Substitutions in a minibinder designed against an Acrocarpospora macrocephala GntR-type protein

The target is the HTH gntR-type domain-containing protein from Acrocarpospora macrocephala.

Target sequence, possibly one domain of the protein: MPEFQRRHDVHLWVQIYDTVRERIEDGTYPAGMSIPSESEMVDEFKAARNTVRKALRHLRDDGWIYTVAQLGSFPAAPSDPMSPPGRPPRQ

Starting minibinder sequence: QLPPPSQAEIDAFLELIRRVIREYLKKNPRIKSGKDVTEKDAKAIAKLIVRQARKEGKYAEALIFTVEHKFSVKIARNFVADLQ

Here is the predicted structure of the unmutated complex.
């Protein structure tokens, strides 16, 4: 996987969200397999656990992943493959 | 790409995992806590989960495939710890 490069003009959870979404879209995180765990993402993104959890919650709310307790989180199929990839509106 | 499984299907799959692990623990009394679970145990448990899930034939392939390929000793230990 390409190395994650932190941008300081964007909230870290948003950058994690965008990175995970992009990896789902380009097949780096394939359907049918779990995405990396929270702990693995904490290590990769050099982020606090709550920051990773915030990104994952938004990914789940927006339909990019679903979570199976104790087993992991998984790419969800987009409801429409032509759905625009975009940053969710966040306050 | 397949639709995500329903919450009911997810819950049933988690219960299947718990059933398989409970039977494994009964047959392997050396395992008294999660820390006793070895990589060999995790692989054996994963194979048993996959076999039973395919036999029942009511679970999304994404769930089965993840157990087949990503059921680590860490995950197995967590399940065992939660059953105790």
């Amino acid at each position: 996987m390409p190395e994650f490069q932190r941008r300081h003009d964007v909230h870290l959870w948003v950058q994690i969200y965008d990175t995970v979404r992009e990896r789902i879209e380009d097949g780096t995180y394939p359907a049918g397999m779990s995405i990396p765990s929270e702990s693995e993402m904490v290590d990769e993104f050099k982020a606090a656990r709550n920051t990773v959890r915030k990104a994952l919650r938004h990914l789940r709310d927006d339909g990019w992943i679903y979570t199976v307790a104790q087993l992991g989180s998984f790419p969800a199929a987009p409801s429409d493959p032509m759905s625009p990839p975009g940053r969710p509106p966040r306050q | 790409q397949l639709p995500p499984p329903s919450q009911a299907e997810i819950d049933a799959f988690l219960e299947l995992i718990r059933r398989v692990i409970r039977e494994y623990l009964k047959k392997n009394p050396r395992i008294k806590s999660g820390k006793d679970v070895t990589e060999k145990d995790a692989k054996a448990i994963a194979k048993l989960i996959v076999r039973q899930a395919r036999k029942e034939g009511k679970y999304a392939e994404a769930l089965i495939f993840t157990v087949e390929h990503k059921f680590s000793v860490k995950i197995a230990r967590n399940f065992v710890a939660d059953l105790q």

Every structure and binding outcome here is a computed prediction, and nothing has been measured.

The first design carries Leu2His, at a binder loop residue that grazes target Ala77. Following this substitution, the complex is predicted to be about as stable as with the starting sequence, which remains the incumbent, the best design so far. His2 has no persistent target contact, so the leucine's light touch seems to contribute little.

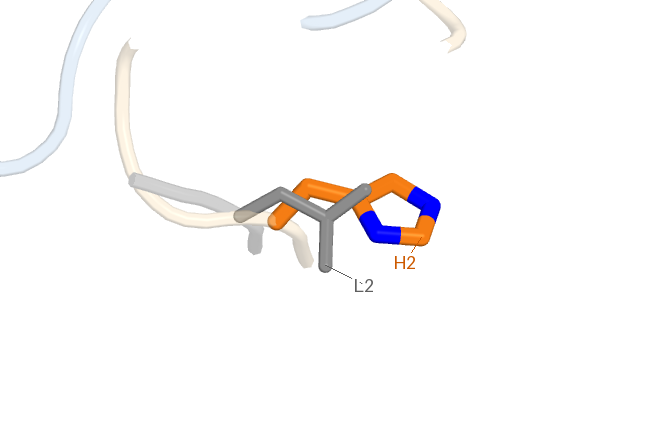
Leu2His, with no target residue near enough to draw; close-ups show the old side chain in gray, the new one in orange and target residues in blue. Only one of the repeated predictions is pictured each time, with dashes for its possible hydrogen bonds; the discussion ignores those that don't recur across predictions.

The next design combines Pro4Tyr in the binder's opening loop with Ala62Leu and Phe65Leu in helix 3. The original residues rest against target Tyr66, Gly32 and Met33, respectively. The predicted outcome is a destabilized complex, and the incumbent stays. The variant cannot be placed reliably on the target. Losing a rigid proline may loosen the loop, but the effects of the substitutions cannot be separated.

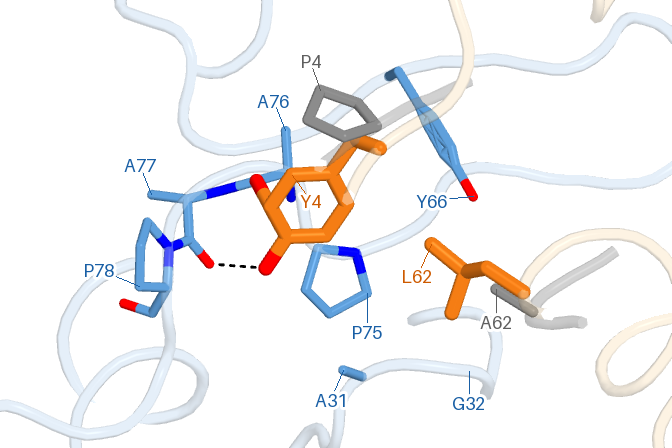
Pro4Tyr and Ala62Leu, with target residues including Gly32, Tyr66 and Ala76.

Gln1Asn shortens the binder's first side chain, which lies against target Ala77. The effect on predicted binding is neutral, and the substitution is not kept. Asn1 finds no lasting partner, while small gains and losses around target Gly32 and Leu71 may offset each other.

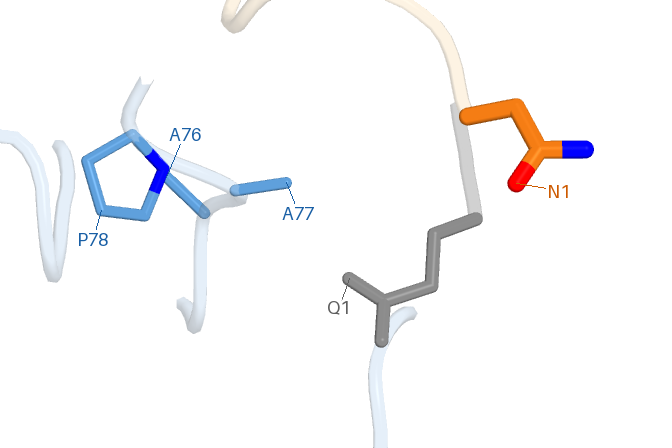
Gln1Asn, with target Ala76, Ala77 and Pro78.

Ala62Gln lengthens a helix 3 side chain that contacts target Gly32. Following this substitution, the modelled complex is far more stable, and the design becomes the incumbent. Gln62 reaches target Tyr66, and binder Gln1 gains contacts with target Ala31, Pro75 and Ala76, although some contacts with target Met33 and Leu71 disappear. Glutamine can lay its methylene groups against an aromatic ring while keeping its amide hydrated, which may help seat the binder and its opening loop.

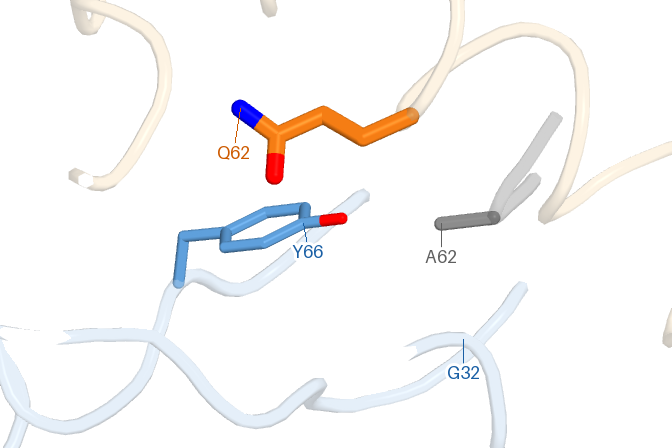
Ala62Gln, with target Gly32 and Tyr66.

Val67Leu in helix 3 is then tried with Ile75Arg and Asp82Leu in helix 4. Binder Val67 skims target Leu71, Ile75 sits against it, and Asp82 hydrogen-bonds to target Gln70. The computed outcome is a strongly destabilized complex, so the incumbent stands. No dependable binding arrangement emerges. Placing a charge beside a leucine and removing a hydrogen-bonding group are both plausible causes.

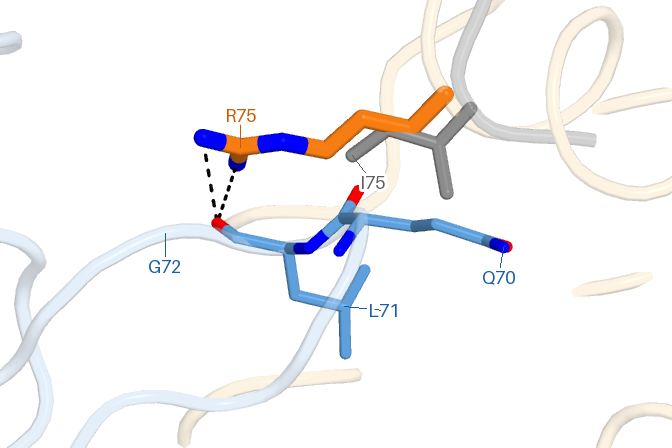
Ile75Arg, with target Gln70, Leu71 and Gly72.

Another design pairs Thr66Ile with Asp82Lys. Binder Thr66, in helix 3, touches target Phe74, and Asp82 has its hydrogen bond to target Gln70. The effect on predicted binding is favorable, and both substitutions enter the incumbent. Ile66 contacts target Tyr66, Leu71 and Phe74, while Lys82 lies along target Gln70, and binder Gln62 draws back from target Tyr66. Isoleucine suits this nonpolar patch chemically, but the gain could come from either substitution.

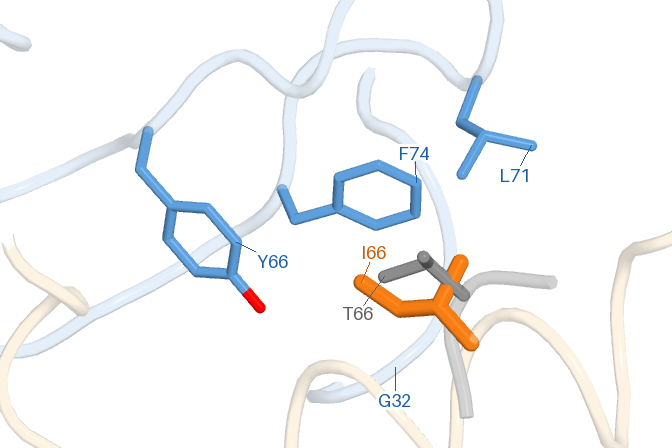
Thr66Ile, with target Gly32, Tyr66, Leu71 and Phe74.

Gln62Ala restores the starting residue at a binder position that now only brushes target Tyr66. Following the reversion, the complex is predicted to be far less stable, and Gln62 is retained. Ala62 also brushes the tyrosine, so local contacts do not explain the loss. However, binder Gln1 loses its contacts with target Ile24 and Ala31 and its hydrogen bond to the backbone of target Tyr29, suggesting an indirect effect on the opening loop.

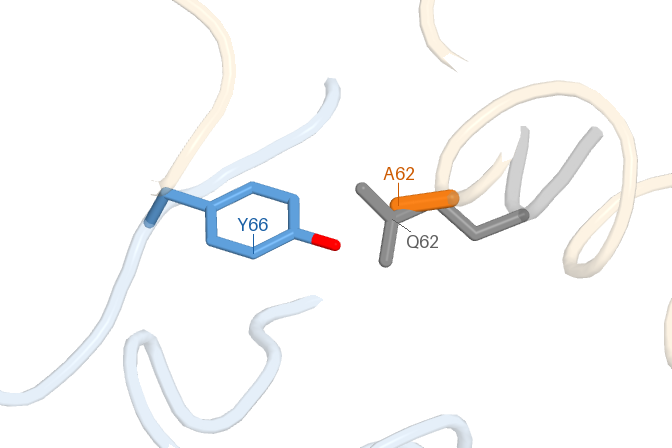
Gln62Ala, with target Tyr66.

Leu2Asp, Pro5Ile and Ile66Thr are introduced together. Binder Leu2 shares a backbone hydrogen bond with target Ala77, Pro5 rests on target Tyr66, and Ile66 meets target Tyr66, Leu71 and Phe74. The predicted outcome is strong destabilization, and none is carried forward. The binder's position on the target becomes uncertain. Threonine at 66 was compatible with a defined complex earlier, which casts suspicion on the loop substitutions without proving them responsible.

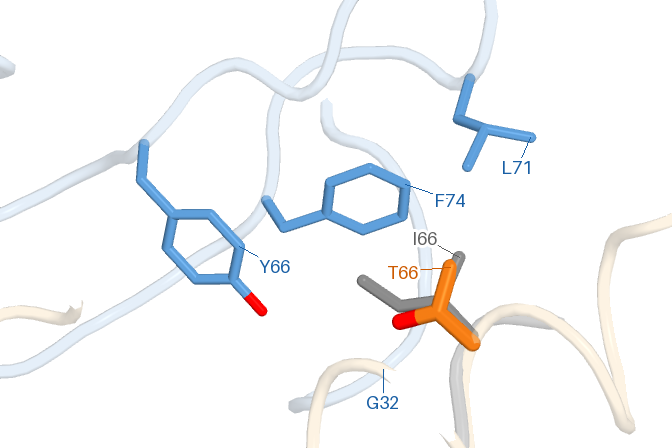
Ile66Thr, with the variant laid onto the earlier design's pose beside target Gly32, Tyr66, Leu71 and Phe74.

The following design carries Leu14Lys in helix 1 and Lys70Thr in helix 3. Binder Leu14 contacts target Val68, while Lys70 hydrogen-bonds to target Ser34 and lies against target Phe74. The effect on computed binding is detrimental, and the incumbent is unchanged. Lys14 still reaches the valine, but Thr70 only grazes target Gly32, Met33 and Phe74 and lacks the hydrogen bond. Threonine may be too short here, and the charge beside target Val68 may also be costly.

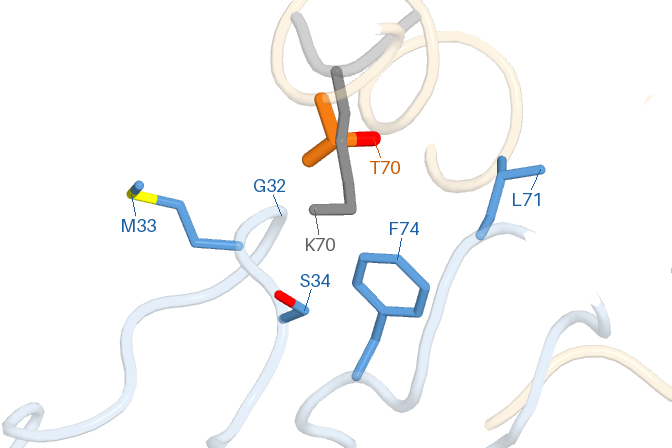
Lys70Thr, with target Gly32, Met33, Ser34, Leu71 and Phe74.

Ile66Ala trims the binder side chain that spans target Tyr66, Leu71 and Phe74. Following this substitution, the modelled complex is about equally stable, and Ile66 stays. Ala66 touches only the phenylalanine, but binder Gln62 regains target Tyr66, Leu14 reaches target Ala69, and Lys70 hydrogen-bonds to the backbone of target Leu71. These adjustments may compensate, and a large side chain at 66 appears dispensable.

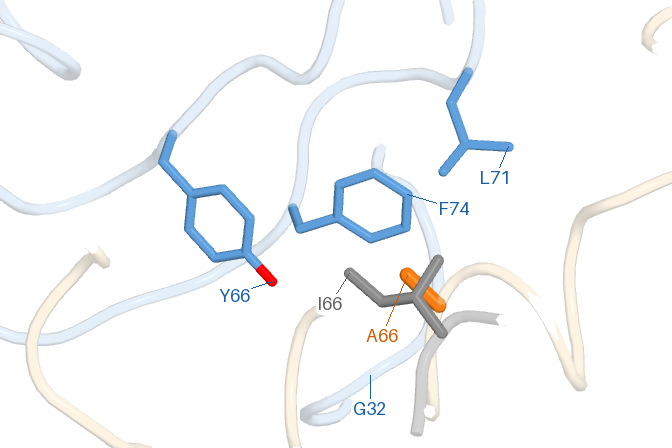
Ile66Ala, with target Gly32, Tyr66, Leu71 and Phe74.

Gln1Asn returns alongside His69Asn and Lys70Gln in helix 3. Binder Gln1 contacts target Ile24, Ala31 and Pro75 through Ala77, and hydrogen-bonds to the backbone of target Tyr29. His69 has no regular partner, and Lys70 engages target Ser34 and Phe74. The predicted outcome is a stabilized complex, and this design becomes the incumbent. Asn1 keeps only target Ala76 and Ala77, and Asn69 lightly meets target Gly32. Binder Gln70 rests against target Met33 and Phe74 and hydrogen-bonds to both the backbone and side chain of target Ser34. An amide can donate and accept hydrogen bonds, making this a plausible source of the gain, though it is not tested alone.

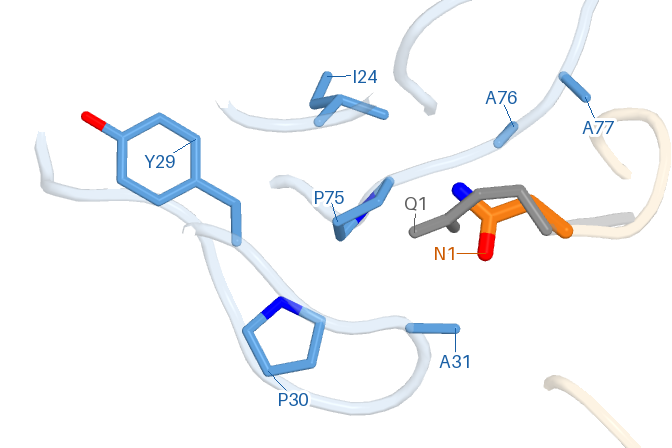
Gln1Asn, with target residues including Ile24, Tyr29, Ala31, Ala76 and Ala77.

Asn1Trp, Ile66Trp and Phe79Leu make up the next design. Binder Asn1 adjoins target Ala76 and Ala77, Ile66 contacts target Tyr66 and Phe74, and Phe79 in helix 4 covers target Gln70 and Leu71. The effect on predicted binding is strongly detrimental, and the incumbent holds. Trp1 moves to target Pro78, Trp66 meets target Leu71 and Phe74, and Leu79 retains only target Leu71. Binder Leu2 loses its backbone hydrogen bond, and Ile10 leaves target Tyr66. The bulky tryptophans may displace the binder, though the smaller residue at 79 could contribute.

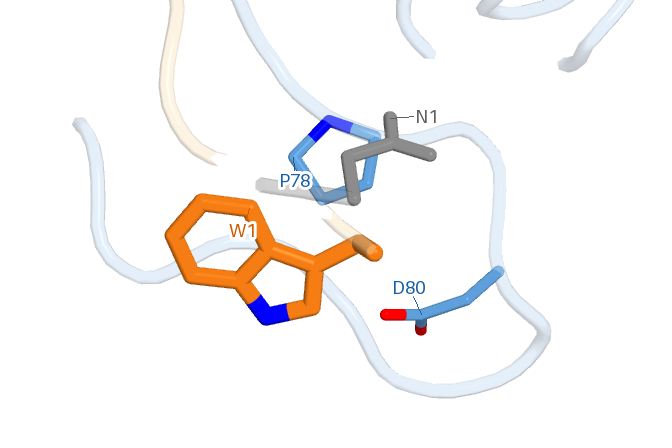
Asn1Trp, with the old binder laid onto the new pose beside target Pro78 and Asp80.

Leu14Val is paired with Leu63Tyr in helix 3. Binder Leu14 sits against target Val68 and Ala69, while Leu63 skims target Tyr66 and Val68. Following these substitutions, the complex is predicted to be far less stable, and neither is kept. Val14 makes only faint contact and Tyr63 has no steady partner, despite a new hydrogen bond from binder Arg18 to target Gln70. Both changes appear to thin the nonpolar cover over target Val68.

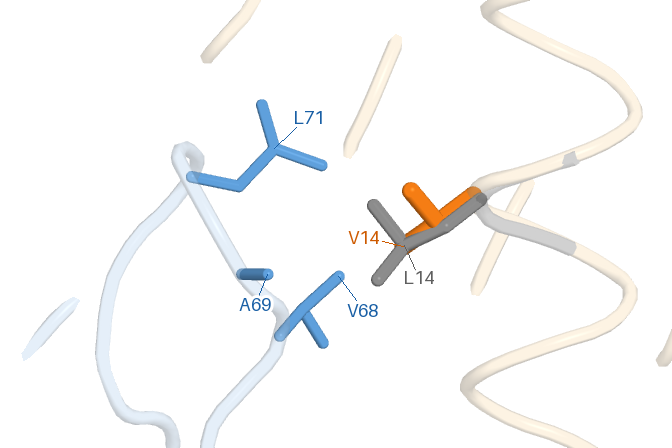
Leu14Val, with target Val68, Ala69 and Leu71.

Ile75Ala shrinks a helix 4 residue that contacts target Leu71. The computed outcome is an essentially unchanged complex, so Ile75 remains. Ala75 only brushes target Gln70 and Leu71, but binder Phe71 now meets that leucine and may make up for the missing bulk.

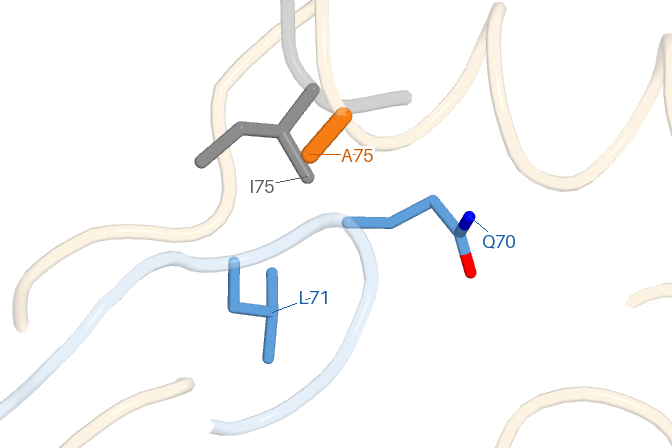
Ile75Ala, with target Gln70 and Leu71.

Ile17Tyr in helix 1 is combined with Lys82Arg. Binder Ile17 grazes target Leu71, and Lys82 lies along target Gln70. The effect on modelled binding is detrimental, and the incumbent stays. Tyr17 contacts the leucine more fully and Arg82 adds a hydrogen bond to the glutamine, so the contacts do not account for the result.

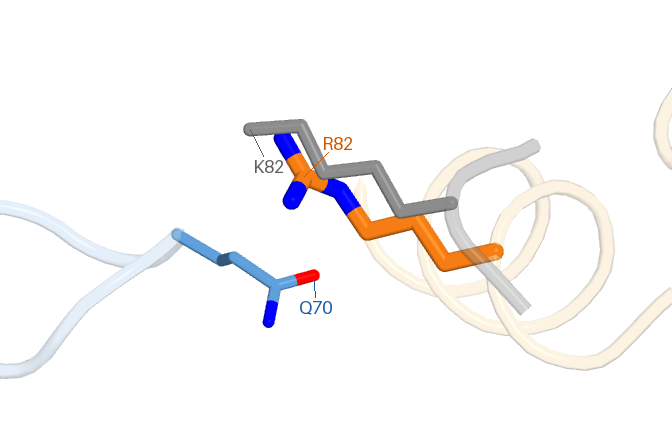
Lys82Arg, with target Gln70.

Leu63Phe and Phe65Trp enlarge neighboring helix 3 residues. Binder Leu63 lightly touches target Tyr66 and Val68, and Phe65 rests on target Gly32. Following these substitutions, the predicted complex is less stable, and both are dropped. Phe63 makes the same light contacts, while Trp65 stays on the glycine and hydrogen-bonds to the backbone of target Ala31. No lost contact explains the decline, although the larger rings may be hard to accommodate.

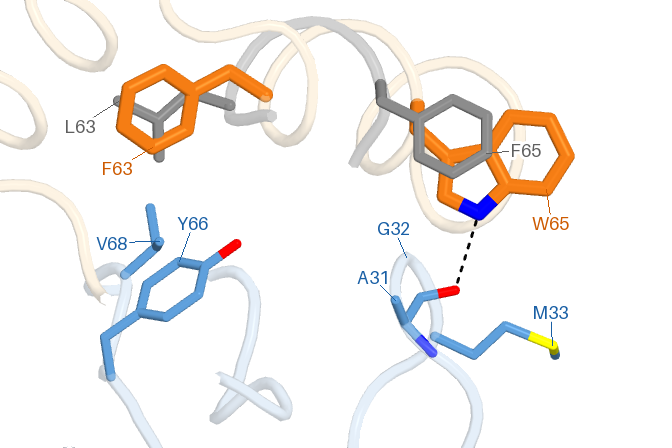
Phe65Trp and Leu63Phe, with target Ala31, Gly32, Met33, Tyr66 and Val68.

Gln62Ala is tried on the current incumbent, where binder Gln62 still only skims target Tyr66. The predicted outcome is strong destabilization, and the glutamine stays. Ala62 keeps the light contact, but binder Asn1 leaves target Ala76, Leu2 loses its backbone hydrogen bond to target Ala77, and Ile10 leaves target Tyr66. As before, position 62 seems to support contacts made elsewhere.

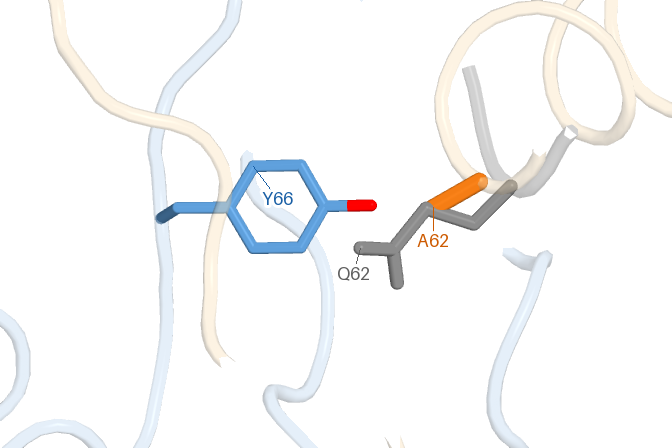
Gln62Ala, with target Tyr66.

Ile17Lys places a charge at a helix 1 position that just reaches target Leu71. The effect on predicted binding is strongly detrimental, and the substitution is rejected. Lys17 touches the leucine just as lightly, so target contacts reveal little. The isoleucine may instead support the binder's own hydrophobic packing, which lysine would disturb and tyrosine might also strain.

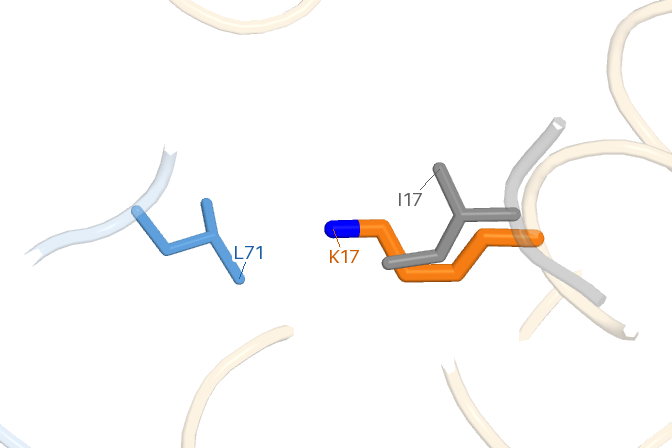
Ile17Lys, with target Leu71.

The best design overall carries Gln1Asn, Ala62Gln, Thr66Ile, His69Asn, Lys70Gln and Asp82Lys. It is predicted to bind far better than the starting sequence, with a confidently modelled interface.

Final sequence: NLPPPSQAEIDAFLELIRRVIREYLKKNPRIKSGKDVTEKDAKAIAKLIVRQARKEGKYAEQLIFIVENQFSVKIARNFVAKLQ

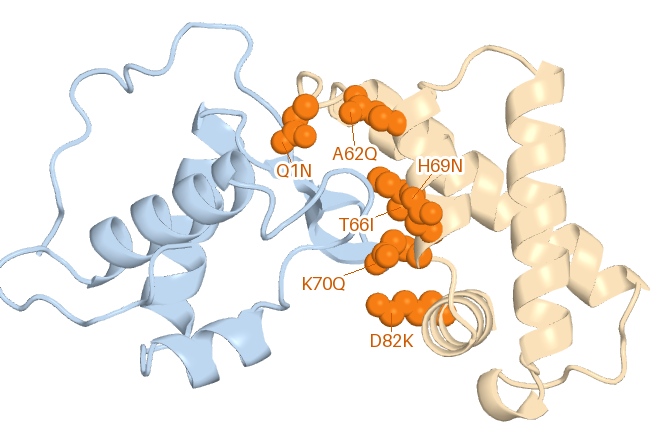
The whole final complex, with the target in pale blue, the binder in pale orange and side chains that differ from the start as orange spheres.

The predictions favor a binder that covers target Tyr66, Val68, Leu71 and Phe74 with nonpolar side chains. Binder Pro4, Pro5 and Ile10 meet the tyrosine, Ile10 and Leu14 the valine, Ile75 and Phe79 the leucine, and Ile66 the phenylalanine. Alanine is tolerated at binder position 66 or 75, each tested singly. Glutamine at binder position 62 has the clearest support, despite its slight direct contact.

Around this patch, the favored design has a long, neutral hydrogen-bonding side chain at binder position 70 for target Ser34, Phe65 over target Gly32, Lys82 along target Gln70, and an opening loop whose backbone pairs with target Ala77. The predictions argue most directly against alanine at binder position 62 and lysine at 17. With less certainty, because the substitutions came in groups, they also disfavor replacing Pro4 or Pro5, shortening Leu14 or Phe79, putting a charge at 14 or 75, and adding aromatic bulk at 1, 17, 63, 65 or 66.